# Side-chain swaps in an antibody Fv against ribonuclease M5

The target was the Toprim domain of ribonuclease M5 from *Mesoplasma florum*.

Target sequence: NEIIIVEGKSDSQKLKKIYGENLITFETNGLGIDDKKLNSIKELSKKNKIIIFTDPDGPGKKIRETIIEFLDVDVFNAFVS

Starting Fv (heavy chain H: and light chain L:, each numbered sequentially): VH: EVQLVESGGGLVQPGGSLRLSCAASGFPFSGFMRHWVRQAPGKGLEWVGWILPRSQKTDYADSVKGRFTISADTSKNTAYLQMNSLRAEDTAVYYCARDILKFDYWGQGTLVTVSS VL: DIQMTQSPSSLSASVGDRVTITCRASQDIGKYLAWYQQKPGKAPKLLIYSEDTLASGVPSRFSGSGSGTDFTLTISSLQPEDFATYYCQQLFTTYSTFGQGTKVEIK

Backbone model:
């Protein structure tokens, strides 16, 4: 399965409106990201493909790089230009 | 428990070199950006640079660019600050901190004194 | 580069006082602001992140508020262990910038 990592609830809702309510998302809660959420993403990455979908701003880039550094597997990046 | 421990500080002459270490434990070493922050005696906090330990990407403050190099050895769970061409104004306590959109853990610091 | 300006540089207060420290960013940094407490000879300790969220284990007498460029740290009833230097920090960029610090001293 594929899991889309987003920053928050509004991102999840927007993506589900576009791609369907069955889309599986994981919300980092942006600034509230912590060890627990990163460990959860790592556990999910063992059985799922991970797609990181964040804003192209400074904090979004930082979240994306943090997740990539934390995960020891290939991830797909979805870019919003 | 998350710990960061700096070491390698000491007295060094201007123009000299020194290597600081930041040993990490209690968390996945590679999963968090590491920063070096320094504090001159009686002064405030000054950001020095960061590293992403897995990719080895780095960035530096202008005041240290070209003189300081940050590296990491993931097999030893340790980040390093190589300081070259040291100046008196580099005298400070050097801290390492981990960053997850907040500097939630800091080491105790290690003192570097640059004087003749 | 983003400049962070704290006010005041120092203040004197008594146990039980309400203390307010301000921090101004040279540009809009959203909610990407943290506050730290530092006691002499010790490393800084995270108090507040994301502008107004208390770090784990921080007493509820500490609070943060503000928006965009103007931020405030408040200690509602100062305790003896709160005499320290406080720093604000922007985390809007991958580099980081600290305010110059505010020393809170016993009156």
């Amino acid at each position: 399965n594929e899991i889309i990592i987003v920053e928050g609830k509004s991102d999840s809702q927007k993506l589900k409106k576009i791609y369907g309510e069955n889309l599986i998302t994981f919300e980092t809660n942006g600034l509230g990201i912590d060890d627990k959420k990163l460990n959860s993403i790592k556990e999910l990455s063992k059985k799922n493909k991970i797609i990181i979908f964040t804003d192209p701003d400074g904090p979004g880039k930082k979240i994306r790089e943090t997740i990539i550094e934390f995960l020891d597997v290939d991830v797909f990046n979805a870019f919003v230009s | 428990e998350v710990q960061l421990v700096e070491s390698g500080g000491g007295l060094v002459q201007p123009g000299g070199s020194l290597r600081l270490s930041c040993a990490a434990s209690g968390f996945p070493f590679s999963g968090f950006m590491r920063h070096w922050v320094r504090q001159a005696p009686g002064k405030g906090l000054e950001w020095v640079g960061w590293i992403l330990p897995r990719s080895q990407k780095t960035d530096y403050a202008d005041s240290v660019k070209g003189r300081f190099t940050i590296s990491a050895d993931t097999s030893k769970n340790t980040a390093y600050l190589q300081m070259n061409s040291l100046r008196a104004e580099d005298t400070a306590v050097y801290y390492c901190a981990r960053d997850i959109l907040k500097f939630d853990y800091w080491g105790q610091g290690t003192l570097v004194t640059v004087s003749s | 580069d983003i400049q962070m300006t704290q006010s005041p540089s120092s203040l004197s207060a008594s146990v039980g006082d309400r203390v307010t420290i301000t921090c101004r960013a040279s540009q809009d940094i959203g909610k990407y602001l943290a506050w730290y407490q530092q006691k002499p000879g010790k490393a800084p300790k995270l108090l507040i992140y994301s502008e107004d969220t208390l770090a784990s284990g921080v007493p509820s007498r500490f609070s943060g508020s503000g928006s965009g460029t103007d931020f405030t740290l408040t200690i509602s009833s100062l305790q003896p262990e709160d005499f320290a230097t406080y720093y604000c920090q922007q985390l809007f960029t991958t580099y980081s910038t600290f305010g110059q610090g505010t020393k809170v001293e016993i009156k």

Every structure and outcome described here was predicted by computation, and none was measured in the laboratory.

## 1. H:Asp99→Glu

Predicted affinity increased over the starting design with H:Asp99→Glu in CDR-H3. The aspartate had formed a salt bridge with target Lys62. Glutamate kept that bridge and also packed against the lysine, probably helped by its extra methylene group. The backbone of L:Leu91 gained a hydrogen bond to the same lysine, while H:Phe32 lost contact with target Phe70. This candidate became the reference, the design on which further swaps were made and judged.

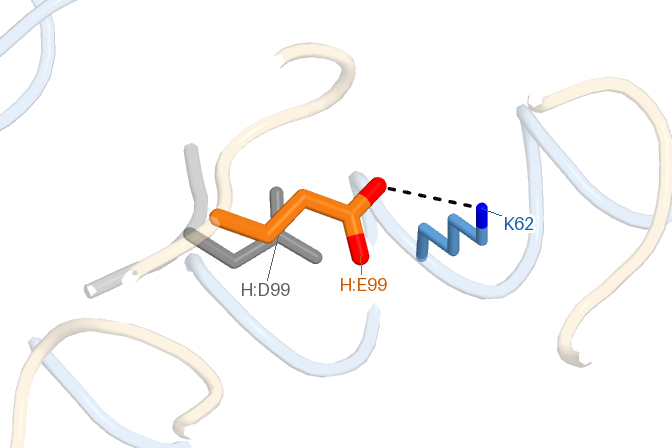
H:Asp99→Glu beside target Lys62, with the old side chain gray, the new one orange and the target blue. Each close-up shows one of several predicted models, with close polar atoms joined by dashes; the text follows the consensus of the predictions, so the two can differ.

## 2. H:Leu52→Ile and L:Leu91→Phe

Combining H:Leu52→Ile with L:Leu91→Phe gave a far poorer predicted binder. In the reference, H:Leu52 lay against target Glu65 and Glu69, and the L:Leu91 backbone bonded to target Lys62. The candidate could not be placed reliably on the target. Either isoleucine's branching near the backbone or phenylalanine's bulk might have disturbed the fit.

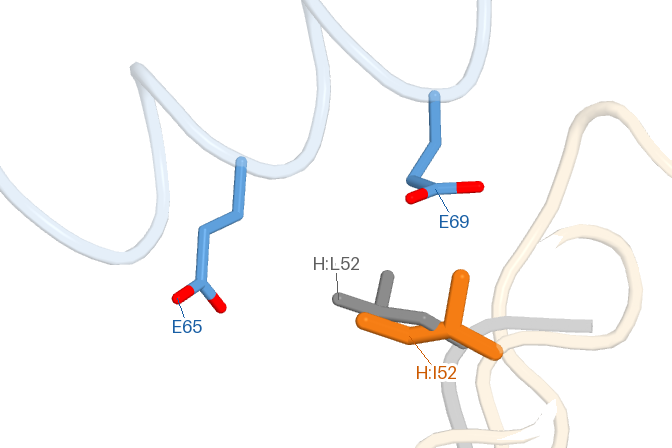
H:Leu52→Ile with target Glu65 and Glu69.

## 3. H:Arg54→Asp

H:Arg54→Asp in CDR-H2 was predicted to be severely damaging. The arginine had formed a salt bridge with target Asp72 and hydrogen bonds to the backbone of target Ile68 and Glu69. No dependable pose emerged for the candidate. Aspartate's side chain cannot donate such bonds, and this acidic patch probably repelled its negative charge.

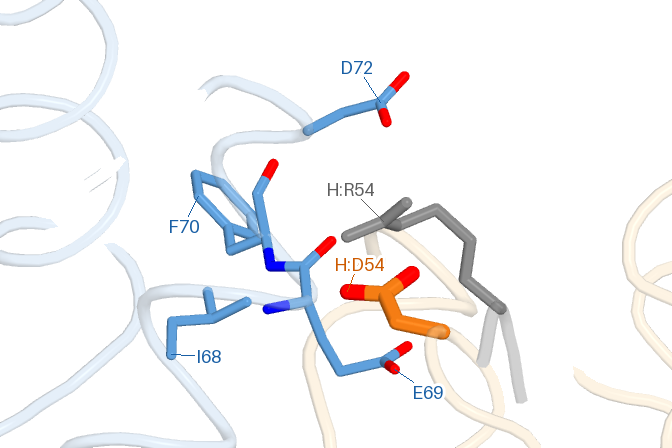
H:Arg54→Asp laid onto the reference pose, near target Ile68, Glu69, Phe70 and Asp72.

## 4. H:Arg98→Ser and H:Leu101→Phe

The candidate carrying H:Arg98→Ser and H:Leu101→Phe ranked worse. H:Arg98 had paired with target Asp35, while H:Leu101 had nestled among target Leu31, Pro59, Lys62 and Ile63. The new complex was too uncertain for its contacts to be read. Losing the charge pair and crowding CDR-H3 with an aromatic ring were both plausible causes.

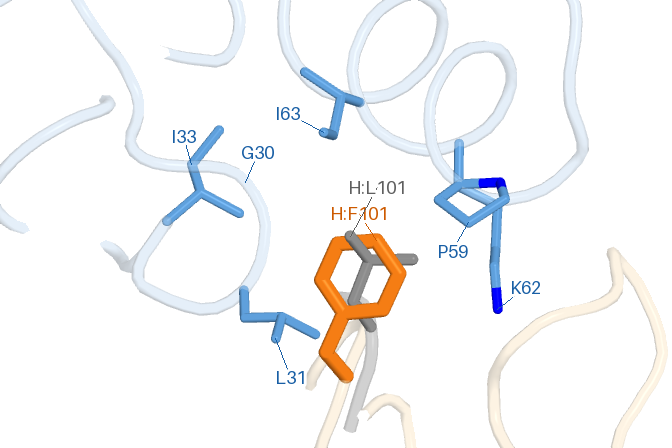
H:Leu101→Phe among target Leu31, Pro59, Lys62 and Ile63.

## 5. H:Met33→Arg and H:Leu101→Gly

With H:Met33→Arg and H:Leu101→Gly, predicted affinity was higher. The methionine in CDR-H1 had only grazed target Lys62, whereas arginine formed a salt bridge with target Glu65. Glycine gave up the leucine's packing and merely brushed target Leu31, which also lost its contact with L:Ser50. The new charge pair may have outweighed these losses, or glycine may have relaxed the loop. Both swaps entered the reference.

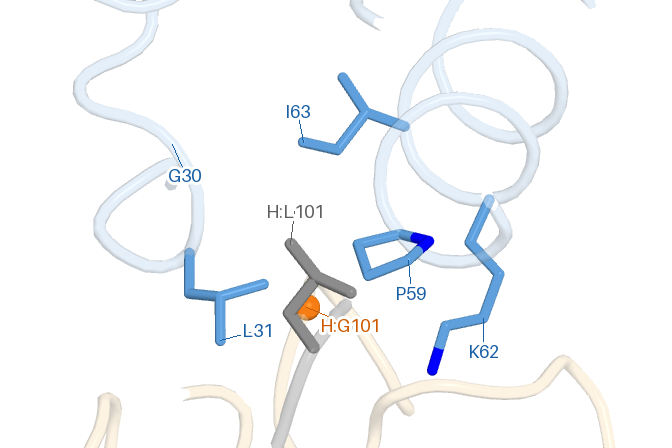
H:Leu101→Gly with target Leu31, Pro59, Lys62 and Ile63.

## 6. L:Tyr32→Asn and L:Leu91→Ile

L:Tyr32→Asn and L:Leu91→Ile together left predicted affinity about the same. The tyrosine had covered target Leu31 and Pro59. Asparagine reached only the proline, but the new isoleucine picked up the leucine. Similarly, target Lys62 lost its packing and salt bridge with H:Glu99 but gained a hydrogen bond to the H:Gly101 backbone. These trades apparently balanced, and the reference was retained.

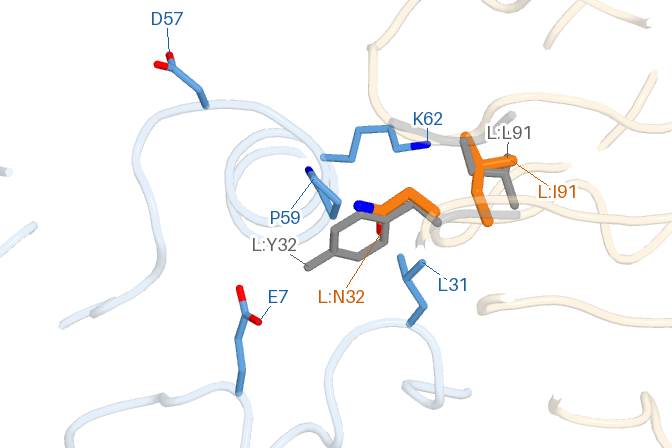
L:Tyr32→Asn and L:Leu91→Ile near target Leu31, Pro59 and Lys62.

## 7. H:Ser55→Thr and L:Tyr49→Arg

Predicted affinity decreased when H:Ser55→Thr was paired with L:Tyr49→Arg. Serine had hydrogen-bonded to target Glu69 through both backbone and side chain, whereas threonine hardly met it. The framework tyrosine had rested on target Leu31 and Gly32, an uncharged surface that arginine only skimmed. H:Phe32 also lost its packing on target Asp35, as did H:Glu99 on target Lys62. Both swapped sites lost contacts, so either could have been responsible.

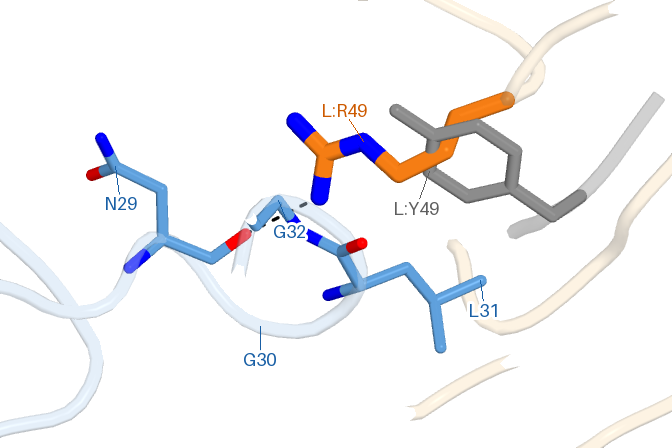
L:Tyr49→Arg beside target Asn29, Gly30, Leu31 and Gly32.

## 8. H:Arg54→Phe and L:Tyr32→Arg

The pair H:Arg54→Phe and L:Tyr32→Arg ranked far worse than the reference. No trustworthy binding pose was found, leaving only the old contacts as clues. Phenylalanine could not replace the salt bridge to target Asp72, and arginine was probably a poor substitute for an aromatic ring against the nonpolar target residues Leu31 and Pro59.

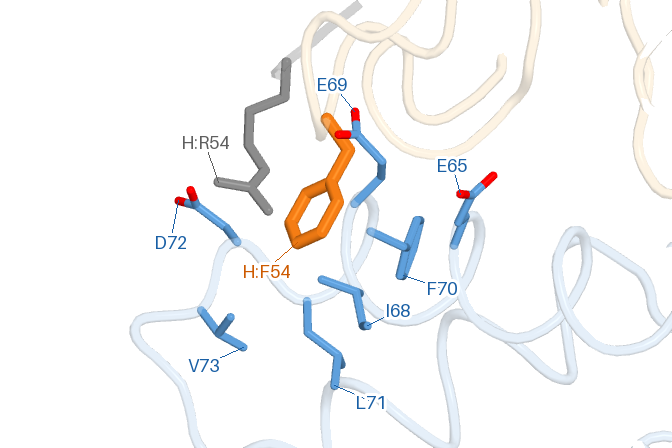
H:Arg54→Phe overlaid on the reference pose, with target Glu69, Leu71 and Asp72.

## 9. L:Phe92→Tyr

L:Phe92→Tyr in CDR-L3 was predicted to be tolerated, with no clear gain. Both rings packed against target Pro59, and the added hydroxyl found no hydrogen-bond partner on the target. Elsewhere, H:Glu99 lost its packing against target Lys62. The rings seemed interchangeable here, and the reference stayed as it was.

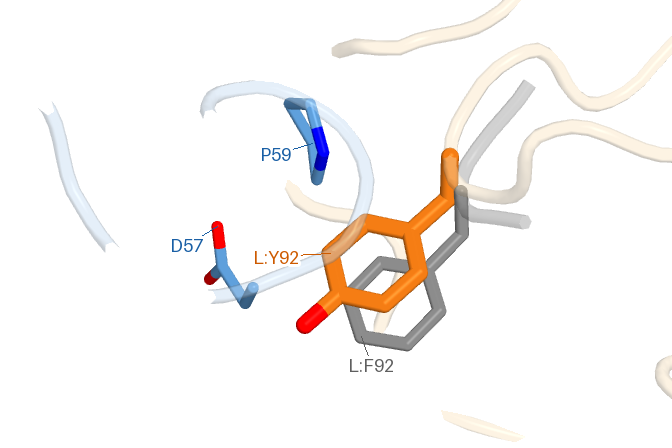
L:Phe92→Tyr next to target Asp57 and Pro59.

## 10. H:Arg98→Asn and H:Gly101→Val

After H:Arg98→Asn and H:Gly101→Val, predicted affinity was much lower. The salt bridge to target Asp35 disappeared, and asparagine made no lasting contact in its place. Valine added packing on target Leu31 and Ile33, but packing was lost between H:Leu52 and target Glu65, H:Glu99 and target Lys62, and H:Ile100 and target Leu38. As in candidate 4, removal of H:Arg98 coincided with a larger residue at H:101, so their effects could not be separated.

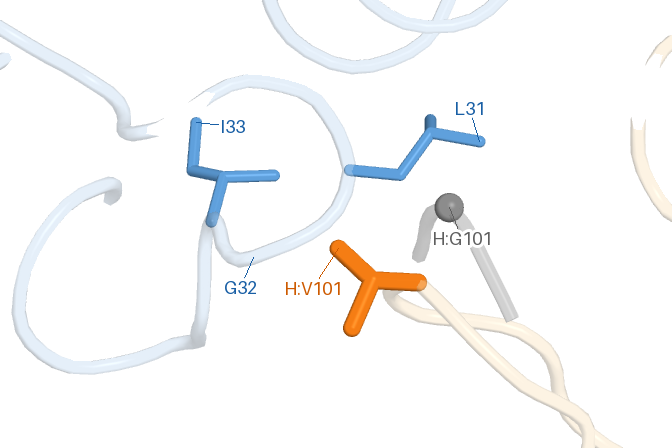
H:Gly101→Val with target Leu31, Gly32 and Ile33.

## 11. H:Glu99→Leu

On its own, H:Glu99→Leu made a far poorer predicted binder. Glutamate had offered target Lys62 both packing and an opposite charge, and the leucine candidate had no reliable pose. Since aspartate had also supported an interface, the likely lesson was that this site near the lysine suited an acidic group much better than plain hydrocarbon.

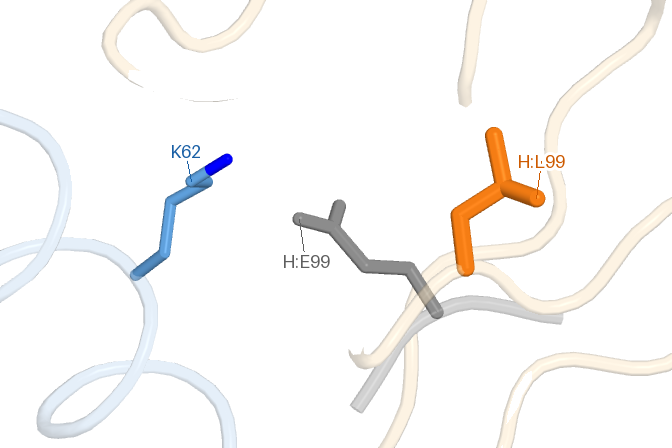
H:Glu99→Leu superimposed on the reference pose, beside target Lys62.

## 12. H:Leu52→Met and H:Arg54→Tyr

Together, H:Leu52→Met and H:Arg54→Tyr were predicted to be damaging. Methionine kept the leucine's contact with target Glu69 but not with target Glu65. Tyrosine also leaned on target Glu69, yet lacked the arginine's hydrogen bonds and its salt bridge to target Asp72. A new contact between H:Ile100 and target Thr66 apparently did not compensate. The result again suggested a preference for positive charge at H:54.

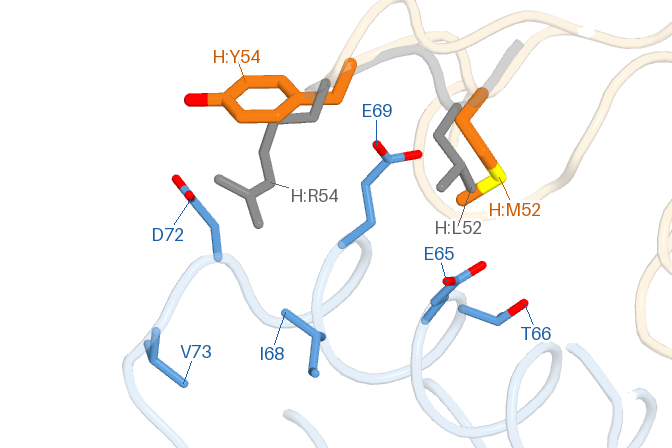
H:Arg54→Tyr and H:Leu52→Met near target Glu65, Thr66, Glu69 and Asp72.

## 13. H:Arg54→Lys and H:Ser55→Gln

H:Arg54→Lys with H:Ser55→Gln produced a better predicted binder. Lysine preserved the salt bridge to target Asp72 and the hydrogen bonds with target Glu69, and added a bond to the backbone of target Leu71. Glutamine retained serine's bonds to target Glu69, while also bonding to the backbone of target Glu65 and packing against target Ile68.

In CDR-H1, H:Pro28 lost contact with target Phe70, and H:Phe32 with target Asp35. Keeping the charge while extending the hydrogen-bond network probably explained the net gain, though neither swap was tried alone. This candidate became the reference.

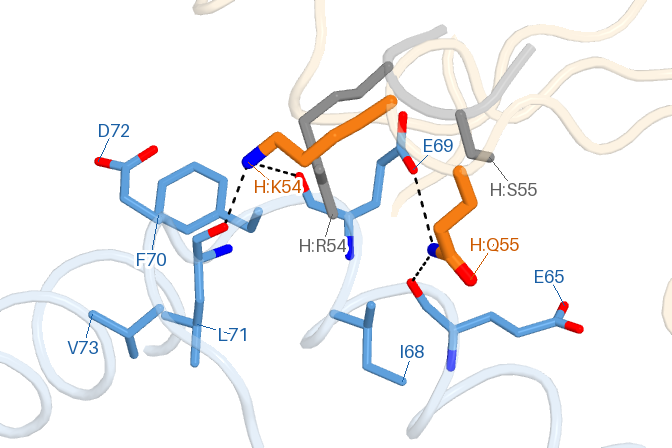
H:Arg54→Lys and H:Ser55→Gln with target Glu65, Ile68, Glu69, Leu71 and Asp72.

## 14. L:Leu91→Phe and L:Thr93→Val

The candidate with L:Leu91→Phe and L:Thr93→Val ranked about level with the reference and was not kept. Phenylalanine reproduced leucine's contacts with target Leu31 and Lys62. The valine backbone bonded to that lysine, which threonine had scarcely reached. Gains at H:Ile100 and H:Gly101 came with the loss of contacts from H:Lys102 and L:Tyr49 to target Leu31. Tolerance of L:Phe91 here pointed to H:Leu52→Ile as the likelier problem in candidate 2, although the surrounding sequence differed.

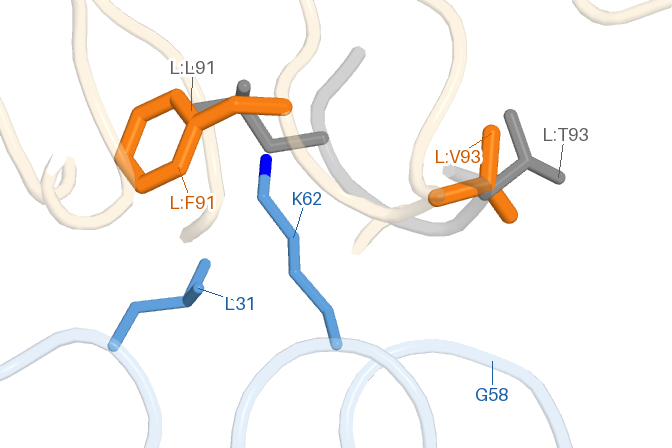
L:Leu91→Phe and L:Thr93→Val beside target Leu31, Gly58 and Lys62.

## 15. H:Phe29→Val and L:Phe92→Tyr

The combination of H:Phe29→Val and L:Phe92→Tyr was predicted to be advantageous, and both swaps joined the reference. Neither residue at H:29 made steady contact with the target, while tyrosine extended the packing on target Pro59 to Gly58. New hydrogen bonds linked the H:Gly31 backbone to target Glu69, and H:Lys54 to the backbone of target Phe70. H:Gln55 gained packing on target Glu69, but H:Glu99 lost its salt bridge.

Because the tyrosine alone had been neutral in an earlier reference, valine may have helped indirectly by reshaping CDR-H1. The contacts did not settle this.

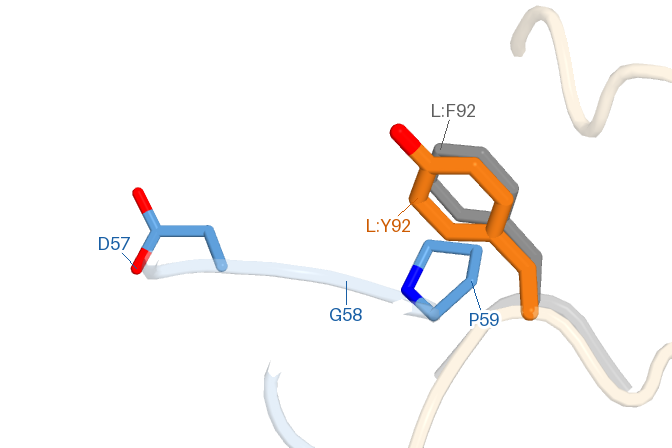
L:Phe92→Tyr with target Asp57, Gly58 and Pro59.

## 16. H:Ile100→Val and L:Tyr92→Met

Predicted affinity hardly moved with H:Ile100→Val and L:Tyr92→Met. The smaller valine held on to target Ile33 and Asp34 but no longer reached Asp35 or Leu38, and methionine kept target Pro59 without Gly58. Around target Lys62, the H:Glu99 salt bridge and an L:Thr93 backbone bond replaced H:Glu99 packing and an H:Gly101 backbone bond, perhaps offsetting those losses. Neither swap was carried forward.

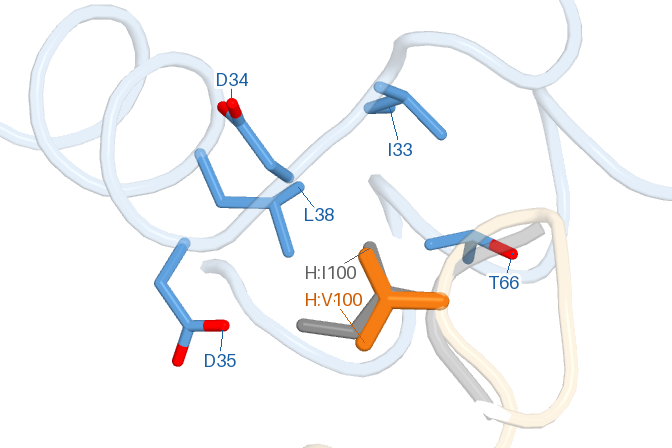
H:Ile100→Val among target Ile33, Asp34, Asp35 and Leu38.

## 17. H:Ser30→His and H:Asp104→Arg

H:Ser30→His plus H:Asp104→Arg gave a comparable predicted binder, leaving the reference unchanged. Histidine, like serine, made only glancing contact with target Glu69. Replacing H:Asp104 removed a negative charge close to target Asp35, but arginine formed no stable contact of its own. The contacts did not explain why relieving this apparent repulsion brought no gain.

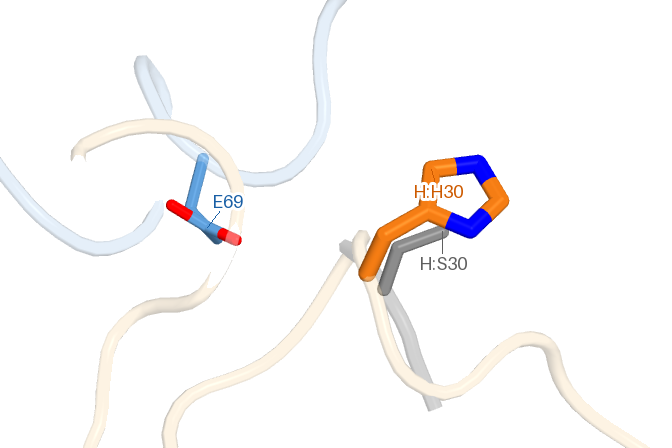
H:Ser30→His near target Glu69.

## 18. H:Arg33→His and H:Gln55→Lys

Predicted affinity was lower with H:Arg33→His and H:Gln55→Lys. Histidine packed against target Lys62 instead of forming a salt bridge with target Glu65. Of glutamine's contacts, lysine kept only the bond from its own backbone to target Glu69, and neighbouring H:Lys54 lost its bonds to the target backbone. New contacts from H:Pro28, H:Gly31 and H:Phe32 apparently fell short of compensating. Even beside an acidic surface, positive charge seemed to need the right placement.

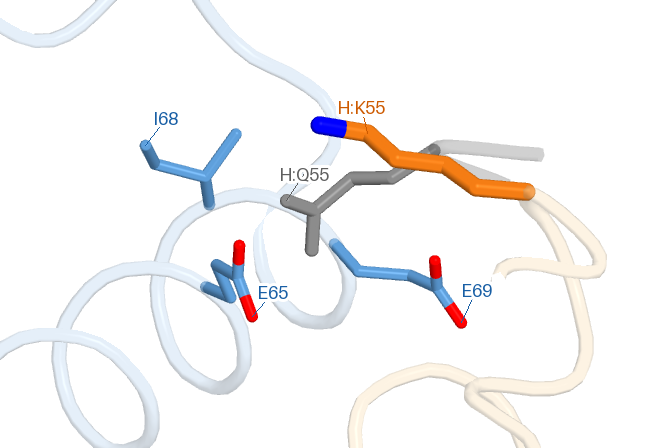
H:Gln55→Lys with target Glu65, Ile68 and Glu69.

## The final design

Candidate 15 was the best overall, with a confidently modelled interface and far higher predicted affinity than the starting Fv. It carried H:Phe29→Val, H:Met33→Arg, H:Arg54→Lys, H:Ser55→Gln, H:Asp99→Glu, H:Leu101→Gly and L:Phe92→Tyr.

Final sequence: VH: EVQLVESGGGLVQPGGSLRLSCAASGFPVSGFRRHWVRQAPGKGLEWVGWILPKQQKTDYADSVKGRFTISADTSKNTAYLQMNSLRAEDTAVYYCAREIGKFDYWGQGTLVTVSS VL: DIQMTQSPSSLSASVGDRVTITCRASQDIGKYLAWYQQKPGKAPKLLIYSEDTLASGVPSRFSGSGSGTDFTLTISSLQPEDFATYYCQQLYTTYSTFGQGTKVEIK

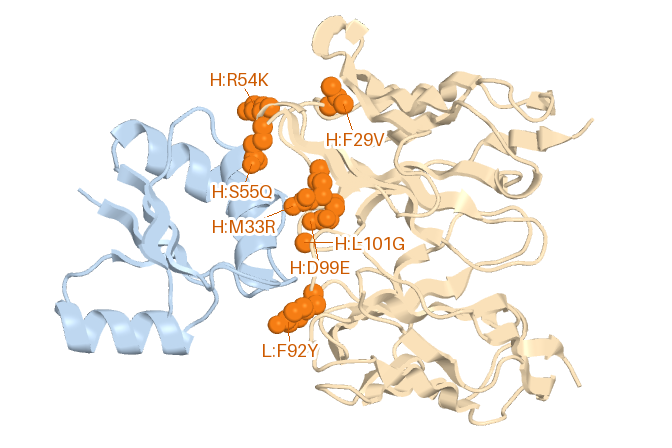
The whole final complex, with the target pale blue, the binder pale orange and side chains that differ from the start as orange spheres.

## What this target wants from a binder

Along the acidic target stretch from Glu65 to Asp72, the predictions favored positive charges and hydrogen-bond donors. H:Arg33 and H:Lys57 paired with target Glu65, H:Lys54 paired with target Asp72, and neutral H:Gln55 bonded along the helix beside the packing of H:Leu52.

In CDR-H3, they favored arginine at H:98 facing target Asp35, glutamate at H:99 beside target Lys62, an aliphatic residue at H:100 and glycine at H:101, although the glycine's contribution was never isolated. The light chain covered target Leu31 and Pro59 and was more permissive, accepting several hydrophobic or aromatic side chains at L:91 and L:92.

The clearest things to avoid, each predicted from a single swap, were aspartate at H:54 and leucine at H:99. Paired swaps argued less directly against aromatic rings at H:54, β-branched residues at H:52 or H:55, loss of H:Arg33 or H:Arg98, and arginine in place of the light-chain tyrosines that rested on target Leu31.